The starting design is an antibody Fv directed at a fibrinogen C-terminal domain-containing protein from Neoheterodontei.

Target: MTTDGGGWTVFQRRVNGSVDFYQVFSSYEHGFGSVRGEFWLGLKYIYAMTFNVQSELRIDLMAADGTMAYEVFPNFNLSASPSYTLHADSGHGTAGDSLQDSRGYPFSTYDREVNGFLCAKHDHGGWWYNGCTYANLNGQYQTPGTEIGIDSYGIYYSSFLQTNQALKETKLMFRRI

Starting design: VH: DVQLQESGPSLVKPSQTLSLTCSVTGDSITRKAWSWIRKFPGNRLEYMGYVYSSDFIFYNPSLKSRISITRDTSKNQYYLDLNSVTTEDTATYYCANAQLEYWGQGTLVTVSA VL: DIVLTQSPATLSVTPGNSVSLSCRASQSISQFLHWYQQKSHESPRLLIKYASTLESGIPSRFSGSGSGTDFTLSINSVETEDFGMYFCQQALQQPFTFGGGTKLEIK

Co-folded model of the target and the binder:
């Protein structure tokens, strides 16, 4: 990727719903999908590549109408297995900071719910849930623009498109600073 | 900023239902789980349960046959109903967010004849 | 249910001195332990999450340590505003449970 000077490692992509992100913890640890399409790189690789290195996280979003937004989070890293707790500073960009409640929280999947809430089962994904989330980028891929209601498992980022519509594309990536 | 406020009666007779409302301001309740906790005389805290959606709730097994937690997203409120109360249910009741980071001010409910 | 045992039940301290409060779990809870302060007529206030992470807005004189079954809340140079009740809470599994509390009072 050459965005903002290049050097990005993409670790998540959603574009068409070809890959099921409702996966067990071991799949989120090791990765799944196809790097040429939709995929998740794997928590163990994200941890290893950001260990003892100053990194930044970037989220790219595309709405159903093609509107794009991004957010960059300084000082990105994960805690070690088994928690893989999300660490990042406040975001800056055009999408807003919808990770503010996920920072400092461990990663959950439907077979390994931490913190006593069934967030992964309800939101249909794997994430750093905190009773549960303002960003569900690993949720169920729905037709872009679908209104995400209270029981929707869709892909949303709450500070972007305050209408809570399902996103068309997402990309998560990090790079060394 | 998120604020929670409990409301309801301060006195309930034994065998009746204790009903409380939590009003949430500063955020929508729709995408988050919301908890009820109580503190007994003598400083013992008990987690009562949470509501996330109609299909995703938790009730402490110690209360399971007596407790109901529901919500109304149009009013941005959630509710506690505790049936068949006894004097042992006298406590200060708190509403809180999922991870118990933000608490209401608490409301003392006394159960007595 | 996971039982949390706090000790001591009461801790008397002169302001300016440092103290440590203990919380022991009946089984391993990894790092899934939170610490709360509750002053008279107030709601509980989160101080430390996940054993050692200081909550935003909490003074740096508070710190937490431990994992597994044994946890400690430390207050360096106690101030008069610190007197009150302190509770630990496990956040690993439902139902969440709390310790019986430690009362921090002026000596």
């Amino acid at each position: 990727m050459t965005t903002d000077g290049g050097g990005w490692t993409v670790f998540q992509r959603r574009v068409n719903g070809s890959v099921d992100f409702y996966q067990v913890f071991s799949s989120y640890e090791h990765g799944f999908g196809s790097v040429r399409g939709e995929f998740w790189l794997g928590l163990k690789y994200i941890y290893a590549m950001t260990f003892n290195v100053q990194s930044e996280l970037r989220i790219d979003l595309m709405a159903a109408d093609g509107t794009m937004a991004y957010e960059v989070f300084p000082n990105f890293n994960l805690s070690a297995s088994p928690s893989y707790t999300l660490h990042a500073d406040s975001g800056h960009g055009t999408a807003g900071d919808s990770l503010q409640d996920s920072r400092g929280y461990p990663f959950s999947t439907y077979d390994r719910e931490v913190n006593g809430f069934l967030c992964a089962k309800h939101d249909h994904g794997g994430w750093w849930y905190n009773g549960c989330t303002y960003a569900n980028l690993n949720g169920q891929y729905q037709t872009p623009g679908t209104e995400i209601g209270i029981d929707s498992y869709g892909i949303y980022y709450s500070s972007f498109l305050q209408t809570n519509q399902a996103l068309k594309e997402t990309k998560l990536m990090f790079r060394r600073i | 900023d998120v604020q929670l406020q409990e409301s309801g009666p301060s006195l309930v007779k034994p065998s009746q239902t204790l009903s409380l409302t939590c009003s949430v301001t500063g955020d929508s309740i729709t995408r988050k789980a919301w908890s009820w906790i109580r503190k007994f005389p003598g400083n013992r805290l008990e987690y009562m349960g949470y509501v996330y959606s109609s299909d995703f709730i938790f009730y402490n097994p110690s209360l399971k046959s007596r407790i109901s937690i529901t919500r109304d997203t149009s009013k941005n409120q959630y509710y506690l109903d505790l049936n068949s109360v006894t004097t042992e249910d006298t406590a200060t009741y708190y509403c809180a967010n999922a991870q118990l980071e933000y608490w209401g001010q608490g409301t003392l409910v006394t159960v007595s004849a | 249910d996971i039982v949390l045992t706090q000790s001591p039940a009461t801790l008397s301290v002169t302001p300016g001195n440092s103290v440590s409060l203990s919380c022991r779990a009946s089984q391993s809870i990894s790092q899934f332990l939170h610490w709360y302060q509750q002053k008279s007529h107030e709601s509980p206030r989160l101080l430390i999450k996940y054993a050692s992470t200081l909550e935003s807005g909490i003074p740096s004189r508070f710190s937490g340590s431990g994992s597994g079954t044994d946890f400690t809340l430390s207050i360096n140079s106690v101030e008069t505003e610190d007197f009150g009740m302190y509770f630990c809470q496990q956040a690993l599994q439902q139902p969440f449970t709390f310790g019986g509390g430690t009362k921090l009072e002026i000596k």

Heavy- and light-chain residues carry the prefixes H: and L:, and target residues carry none. Numbering is sequential along each chain. All structures and outcomes come from computational prediction, and none has been measured.

The Fv sits mostly against target loops. In CDR-H1, H:K32 forms a salt bridge with D101, while the backbone of H:A33 hydrogen-bonds to that of G131. H:A33, H:Y50, H:A98 and L:F96 surround F117. CDR-H2 reaches the helical residues H122 and D123, and L:F32 and L:Y50 cover the patch formed by Y105, P106 and V114.

## Candidate 1: H:F56I

H:F56I is computed to be about neutral, so the starting design remains the running best. The CDR-H2 phenylalanine lies against L118 and H122, whereas the smaller isoleucine reaches only H122. H:Q99 also loses its contact with N115. An aromatic ring appears dispensable at this position.

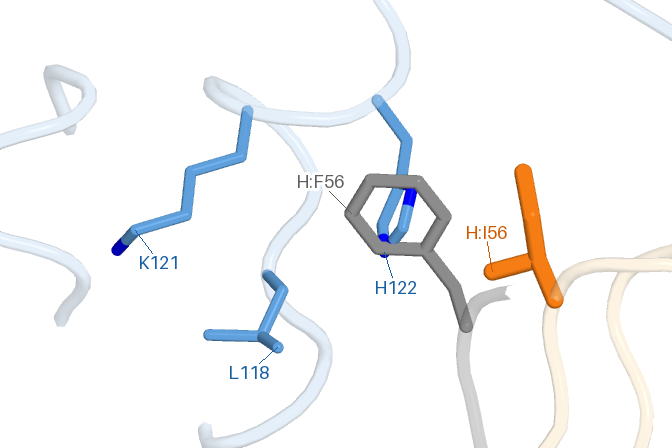
H:F56I is shown near L118, K121 and H122, with the old side chain gray, the new one orange and target residues blue. In every panel, a dashed line is a polar contact in that particular model; the text goes by what most predictions agree on, which may be fewer bonds.

## Candidate 2: H:K32N and L:F96L

Together, H:K32N and L:F96L are computed to be strongly unfavorable and are dropped. The complex can no longer be placed reliably. In the running best, H:K32 pairs with D101, hydrogen-bonds to the N130 backbone and rests against G131 and Y134, while L:F96 contacts N115 and F117. Asparagine lacks lysine's reach and charge, a plausible cost, although the leucine may also contribute.

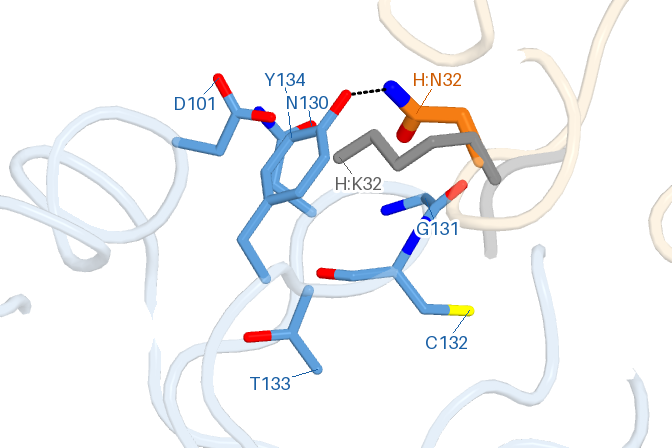
H:K32N is shown with D101, N130, G131 and Y134.

## Candidate 3: H:S35D, H:A98H and L:F32S

The combination of H:S35D, H:A98H and L:F32S is computed to be highly unfavorable. It yields no dependable binding geometry and is discarded. H:S35 originally grazes F117, and H:A98 fits against F117 and G131, so added charge and bulk could disrupt this close fit. Serine also removes the ring that covers P106 and V114. These effects cannot be separated.

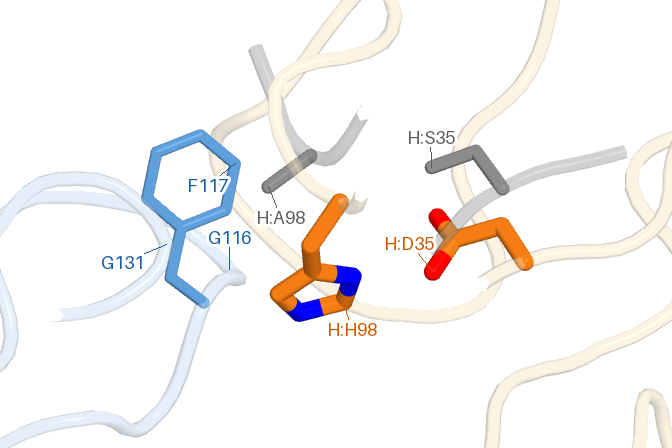
H:A98H and H:S35D are shown beside G116, F117 and G131.

## Candidate 4: H:S35G

On its own, H:S35G is computed to be unfavorable, and serine stays. Glycine gives up only a marginal contact with F117, but other residues shift. H:A33 loses F117, and H:Q99 leaves Y105 and N115 to hydrogen-bond with N130. The serine may therefore help position its neighbors.

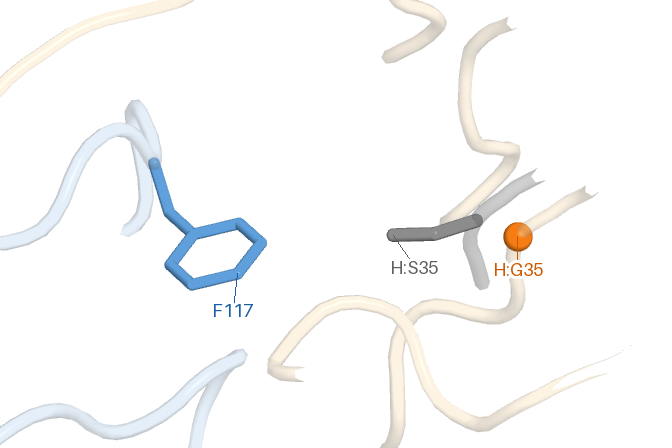
H:S35G is shown next to F117.

## Candidate 5: H:A33Y, L:A91T and L:Q94H

Introducing H:A33Y, L:A91T and L:Q94H is computed to be very unfavorable, and none is kept. The modelled placement becomes uncertain. H:A33 normally sits against F117, close enough to G131 for a bond between backbones, which probably leaves little room for tyrosine. In CDR-L3, the changes enlarge a residue that brushes N115 and replace the glutamine bonded to the G116 backbone. Any of them could contribute.

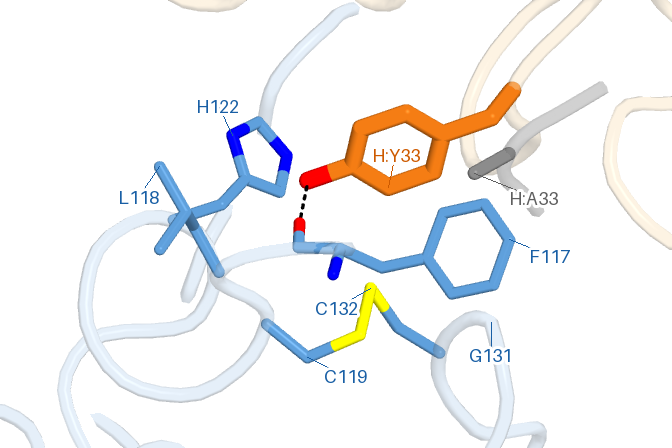
H:A33Y is shown among F117, H122, G131 and C132.

## Candidate 6: L:Y50F

L:Y50F is computed to be favorable and gives a new running best. The CDR-L2 tyrosine contacts Y105 and P106 without hydrogen-bonding to the target, and phenylalanine keeps the Y105 contact. Elsewhere, H:R31 trades its bond to the I148 backbone for one to N164, and H:Y52 settles against D123. Removing a hydroxyl with no target partner may reduce the cost of shedding water, although the local contacts alone do not explain the gain.

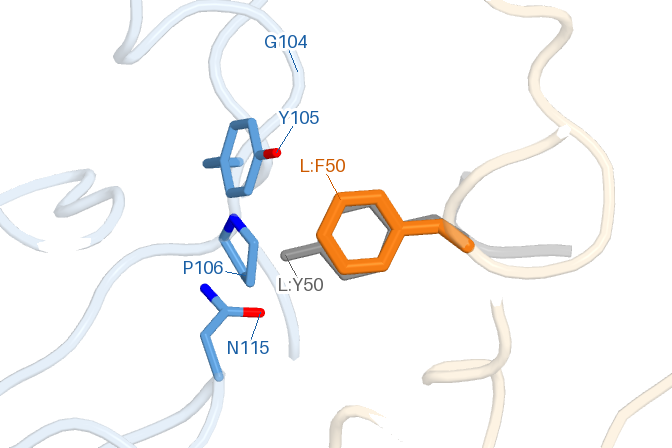
L:Y50F is shown with G104, Y105, P106 and N115.

## Candidate 7: H:F56L, H:Q99R and L:F50G

The set H:F56L, H:Q99R and L:F50G is computed to be strongly unfavorable and is rejected. Leucine retains L118 and H122, and the CDR-H3 arginine adds hydrogen bonds to N130 and the N115 backbone. Glycine, however, leaves Y105 without its light-chain ring, and contacts fall away between H:T30 and I150, H:Y52 and D123, and L:F96 and N115. The missing ring is a plausible cause, but it is not tested alone.

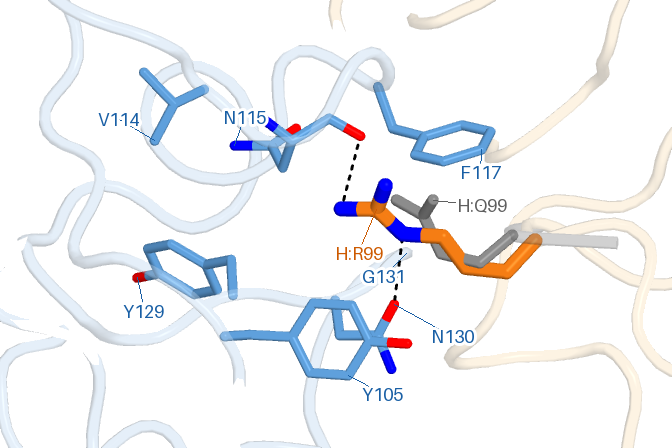
H:Q99R is shown near Y105, N115, F117 and N130.

## Candidate 8: H:S53L and H:F56R

Pairing H:S53L with H:F56R is computed to make little difference, and the running best stands. In that design, H:S53 hydrogen-bonds to H122 and D151, whereas leucine only skims I150 and D151. Arginine keeps H122 but gives up L118 and K121, and CDR-L3 loses some contact with N115 and G116. The contacts do not explain why these losses cost so little.

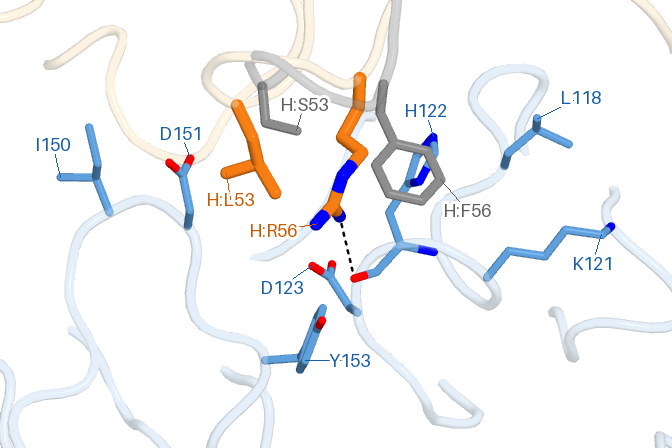
H:F56R and H:S53L are shown around L118, H122, I150 and D151.

## Candidate 9: H:R31M and H:Y50I

With H:R31M and H:Y50I, the result is computed to be highly unfavorable, and both are set aside. No trustworthy arrangement of the complex emerges. H:R31 in the running best lies along Y156 and donates hydrogen bonds to N164 and the G149 backbone, which methionine's side chain cannot do. Isoleucine removes an aromatic partner of F117. Either loss could matter.

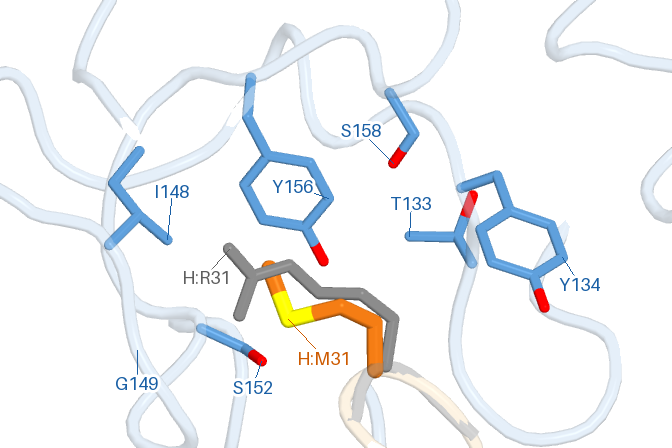
H:R31M is shown with I148, G149, Y156 and S158.

## Candidate 10: H:Y50V and L:A91P

H:Y50V with L:A91P is computed to be very unfavorable, leaving the running best in place. The docking is again unreliable. Valine offers F117 much less surface than tyrosine does, and proline may distort CDR-L3 where it approaches N115 and G116. Along with candidate 9, this suggests a role for H:Y50 without isolating it.

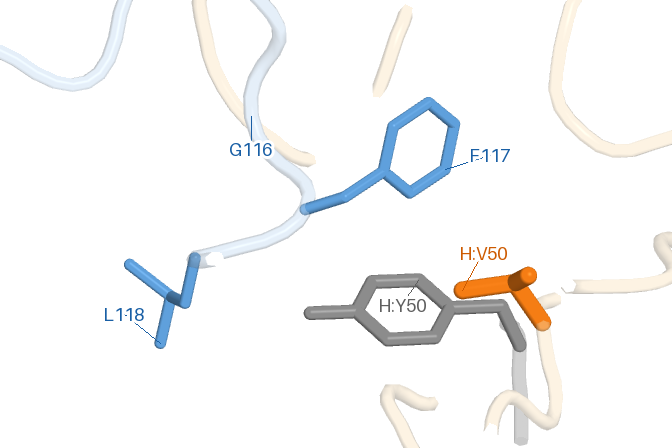
H:Y50V is shown beside G116, F117 and L118.

## Candidate 11: H:Y52T and H:E101T

The changes H:Y52T and H:E101T are computed to be strongly unfavorable and are not retained. The model cannot settle on a binding mode. H:Y52 had hydrogen-bonded to H122 and D123 with its ring against C132, while H:E101 had hydrogen-bonded to Y105. Threonine is probably too short to reproduce these interactions at either position.

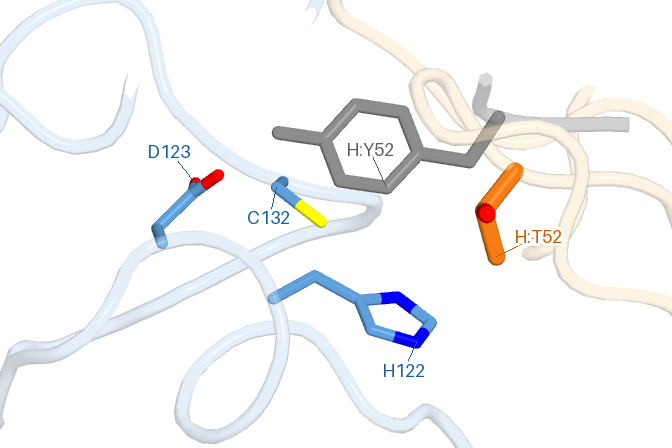
H:Y52T is shown with H122, D123 and C132.

## Candidate 12: H:Y52F, H:S53T and H:Q99N

Combining H:Y52F, H:S53T and H:Q99N is computed to be favorable, and all are carried forward. Phenylalanine loses the tyrosine's hydrogen bonds but stays against H122 and C132. Threonine likewise replaces serine's bonds to H122 and D151 with simple packing. In CDR-H3, asparagine keeps Y105, exchanges N115 for F117 and hydrogen-bonds to N130, as H:E101 now also does. The gain belongs to the group, but it suggests that shape matters more than hydrogen bonding near H122.

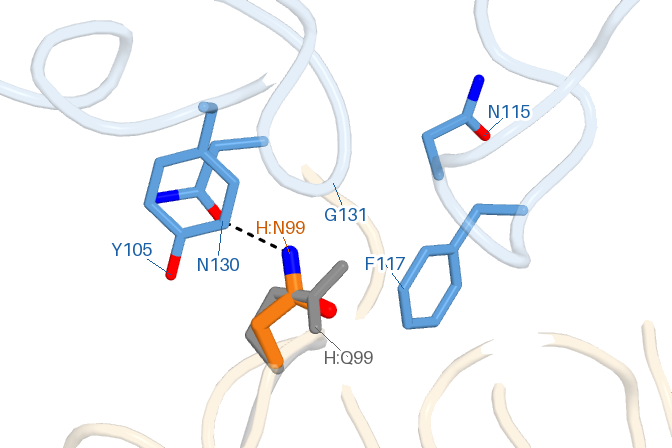
H:Q99N is shown among Y105, N115, F117 and N130.

## Candidate 13: H:F56N, H:E101R and L:F96L

Applied together, H:F56N, H:E101R and L:F96L are computed to be unfavorable, so candidate 12 remains the running best. Asparagine keeps H122 and trades contact with L118 and K121 for a hydrogen bond to the F117 backbone. Arginine loses the glutamate's bonds to Y105 and N130, and leucine makes only glancing contact where L:F96 pressed against G116 and F117. These losses may outweigh the new bonds, which include one from H:N99 to Y105.

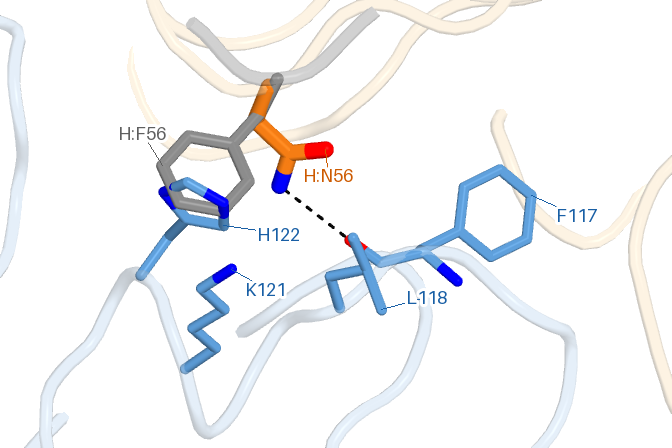
H:F56N is shown near F117, L118, K121 and H122.

## Candidate 14: H:D27N and H:F56N

H:D27N together with H:F56N is computed to be favorable and becomes the running best. H:N27 keeps the hydrogen bond to Y134 without the negative charge, though with less packing. H:N56 again swaps the ring's contacts for a bond to the F117 backbone. The framework also engages, with H:R71 forming a salt bridge to D151 and H:T73 meeting I150. Neither change is isolated, but the result points to H:E101R or L:F96L as the likelier liability in candidate 13.

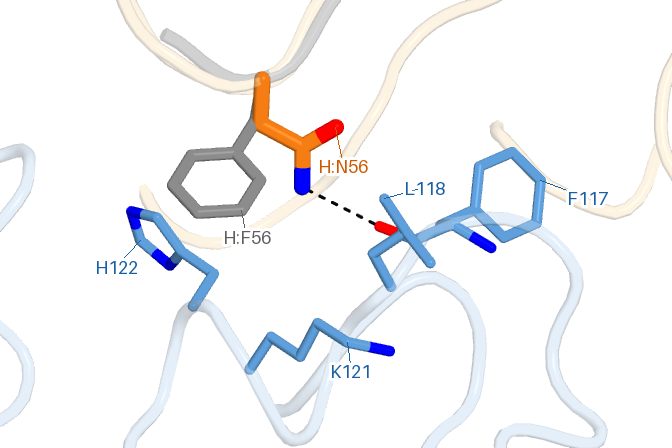
H:F56N is shown with F117, L118, K121 and H122.

## Candidate 15: H:K32Y, H:Y50F and H:A98F

The grouping of H:K32Y, H:Y50F and H:A98F is computed to be highly unfavorable and is abandoned. The predicted complex becomes ill-defined. Tyrosine cannot supply the positive charge that pairs with D101, and phenylalanine may crowd the space H:A98 fills against F117 and G131. H:Y50F preserves a ring for F117, but its own effect cannot be judged here.

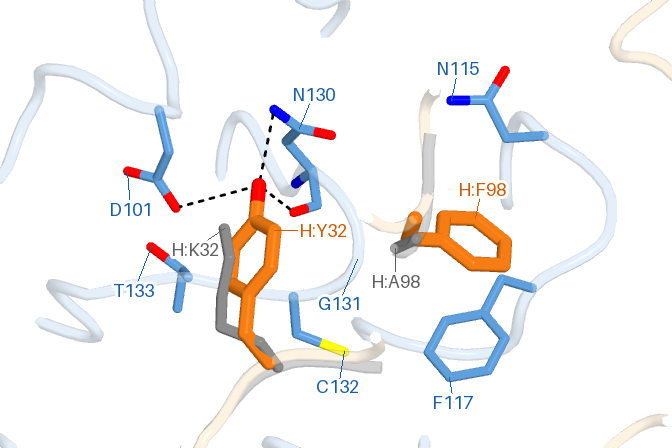
H:K32Y and H:A98F are shown with D101, F117, N130 and G131.

## Candidate 16: H:S28G, H:K32R and L:F50W

Making H:S28G, H:K32R and L:F50W is computed to be unfavorable, and the running best is unchanged. Arginine preserves the D101 salt bridge, the N130 backbone bond and the Y134 contact, but loses G131. Glycine removes a faint contact with Y134. Tryptophan covers Y105 and P106, as phenylalanine does in the running best, and adds a bond to the G104 backbone. These modest differences do not clearly account for the decline.

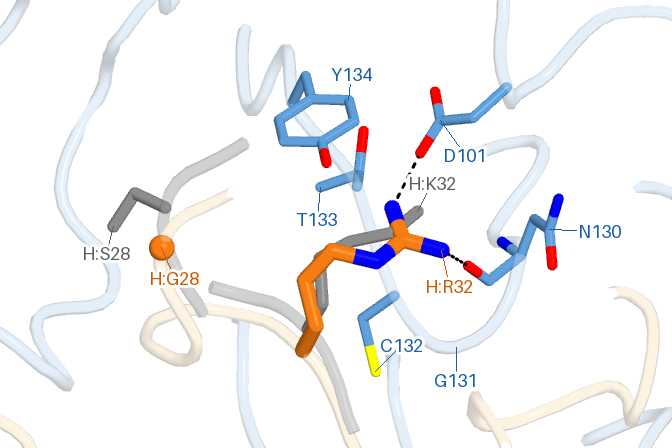
H:K32R and H:S28G are shown near D101, N130, G131 and Y134.

## Final design and target preferences

Candidate 14 is the best design overall. It carries H:D27N, H:Y52F, H:S53T, H:F56N, H:Q99N and L:Y50F, has a confidently modelled interface, and is computed to be much more favorable than the start.

Final design: VH: DVQLQESGPSLVKPSQTLSLTCSVTGNSITRKAWSWIRKFPGNRLEYMGYVFTSDNIFYNPSLKSRISITRDTSKNQYYLDLNSVTTEDTATYYCANANLEYWGQGTLVTVSA VL: DIVLTQSPATLSVTPGNSVSLSCRASQSISQFLHWYQQKSHESPRLLIKFASTLESGIPSRFSGSGSGTDFTLSINSVETEDFGMYFCQQALQQPFTFGGGTKLEIK

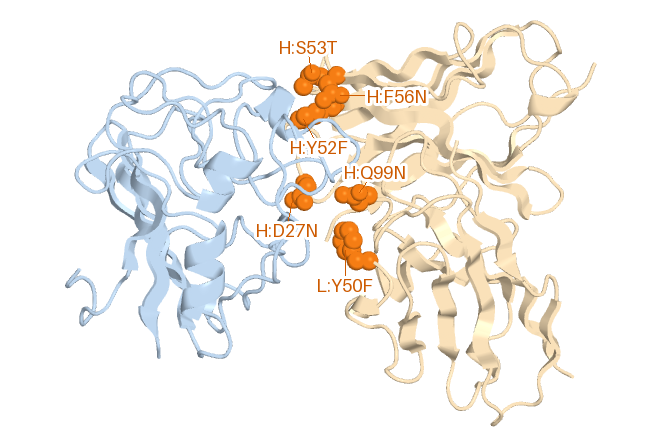
The whole final complex is shown with the target pale blue, the binder pale orange and side chains that differ from the start as orange spheres.

The predictions favor a close fit around F117 and G131, with small side chains at H:33 and H:98, serine at H:35, and aromatic rings at H:50 and L:96. Beside this center, they favor lysine at H:32 for D101, arginine at H:31 for Y156 and N164, and hydrogen-bonding partners for N130 and Y105 in H:N99 and H:E101.

Rings also suit the flanks, with phenylalanine at H:52 against H122 and C132, and at L:32 and L:50 over P106, V114 and Y105. H:53 and H:56 appear more tolerant, with threonine and asparagine in the best design, while asparagine at H:27 serves Y134.

The predictions argue against adding bulk beside G131, removing the charge facing D101, replacing H:E101, or shrinking the rings at H:50, H:52 and the light-chain positions. Most of this evidence comes from combined changes, and only L:Y50F and the cost of H:S35G are isolated among the effects that shift the outcome. Extra hydrogen bonds alone do not ensure better predicted binding.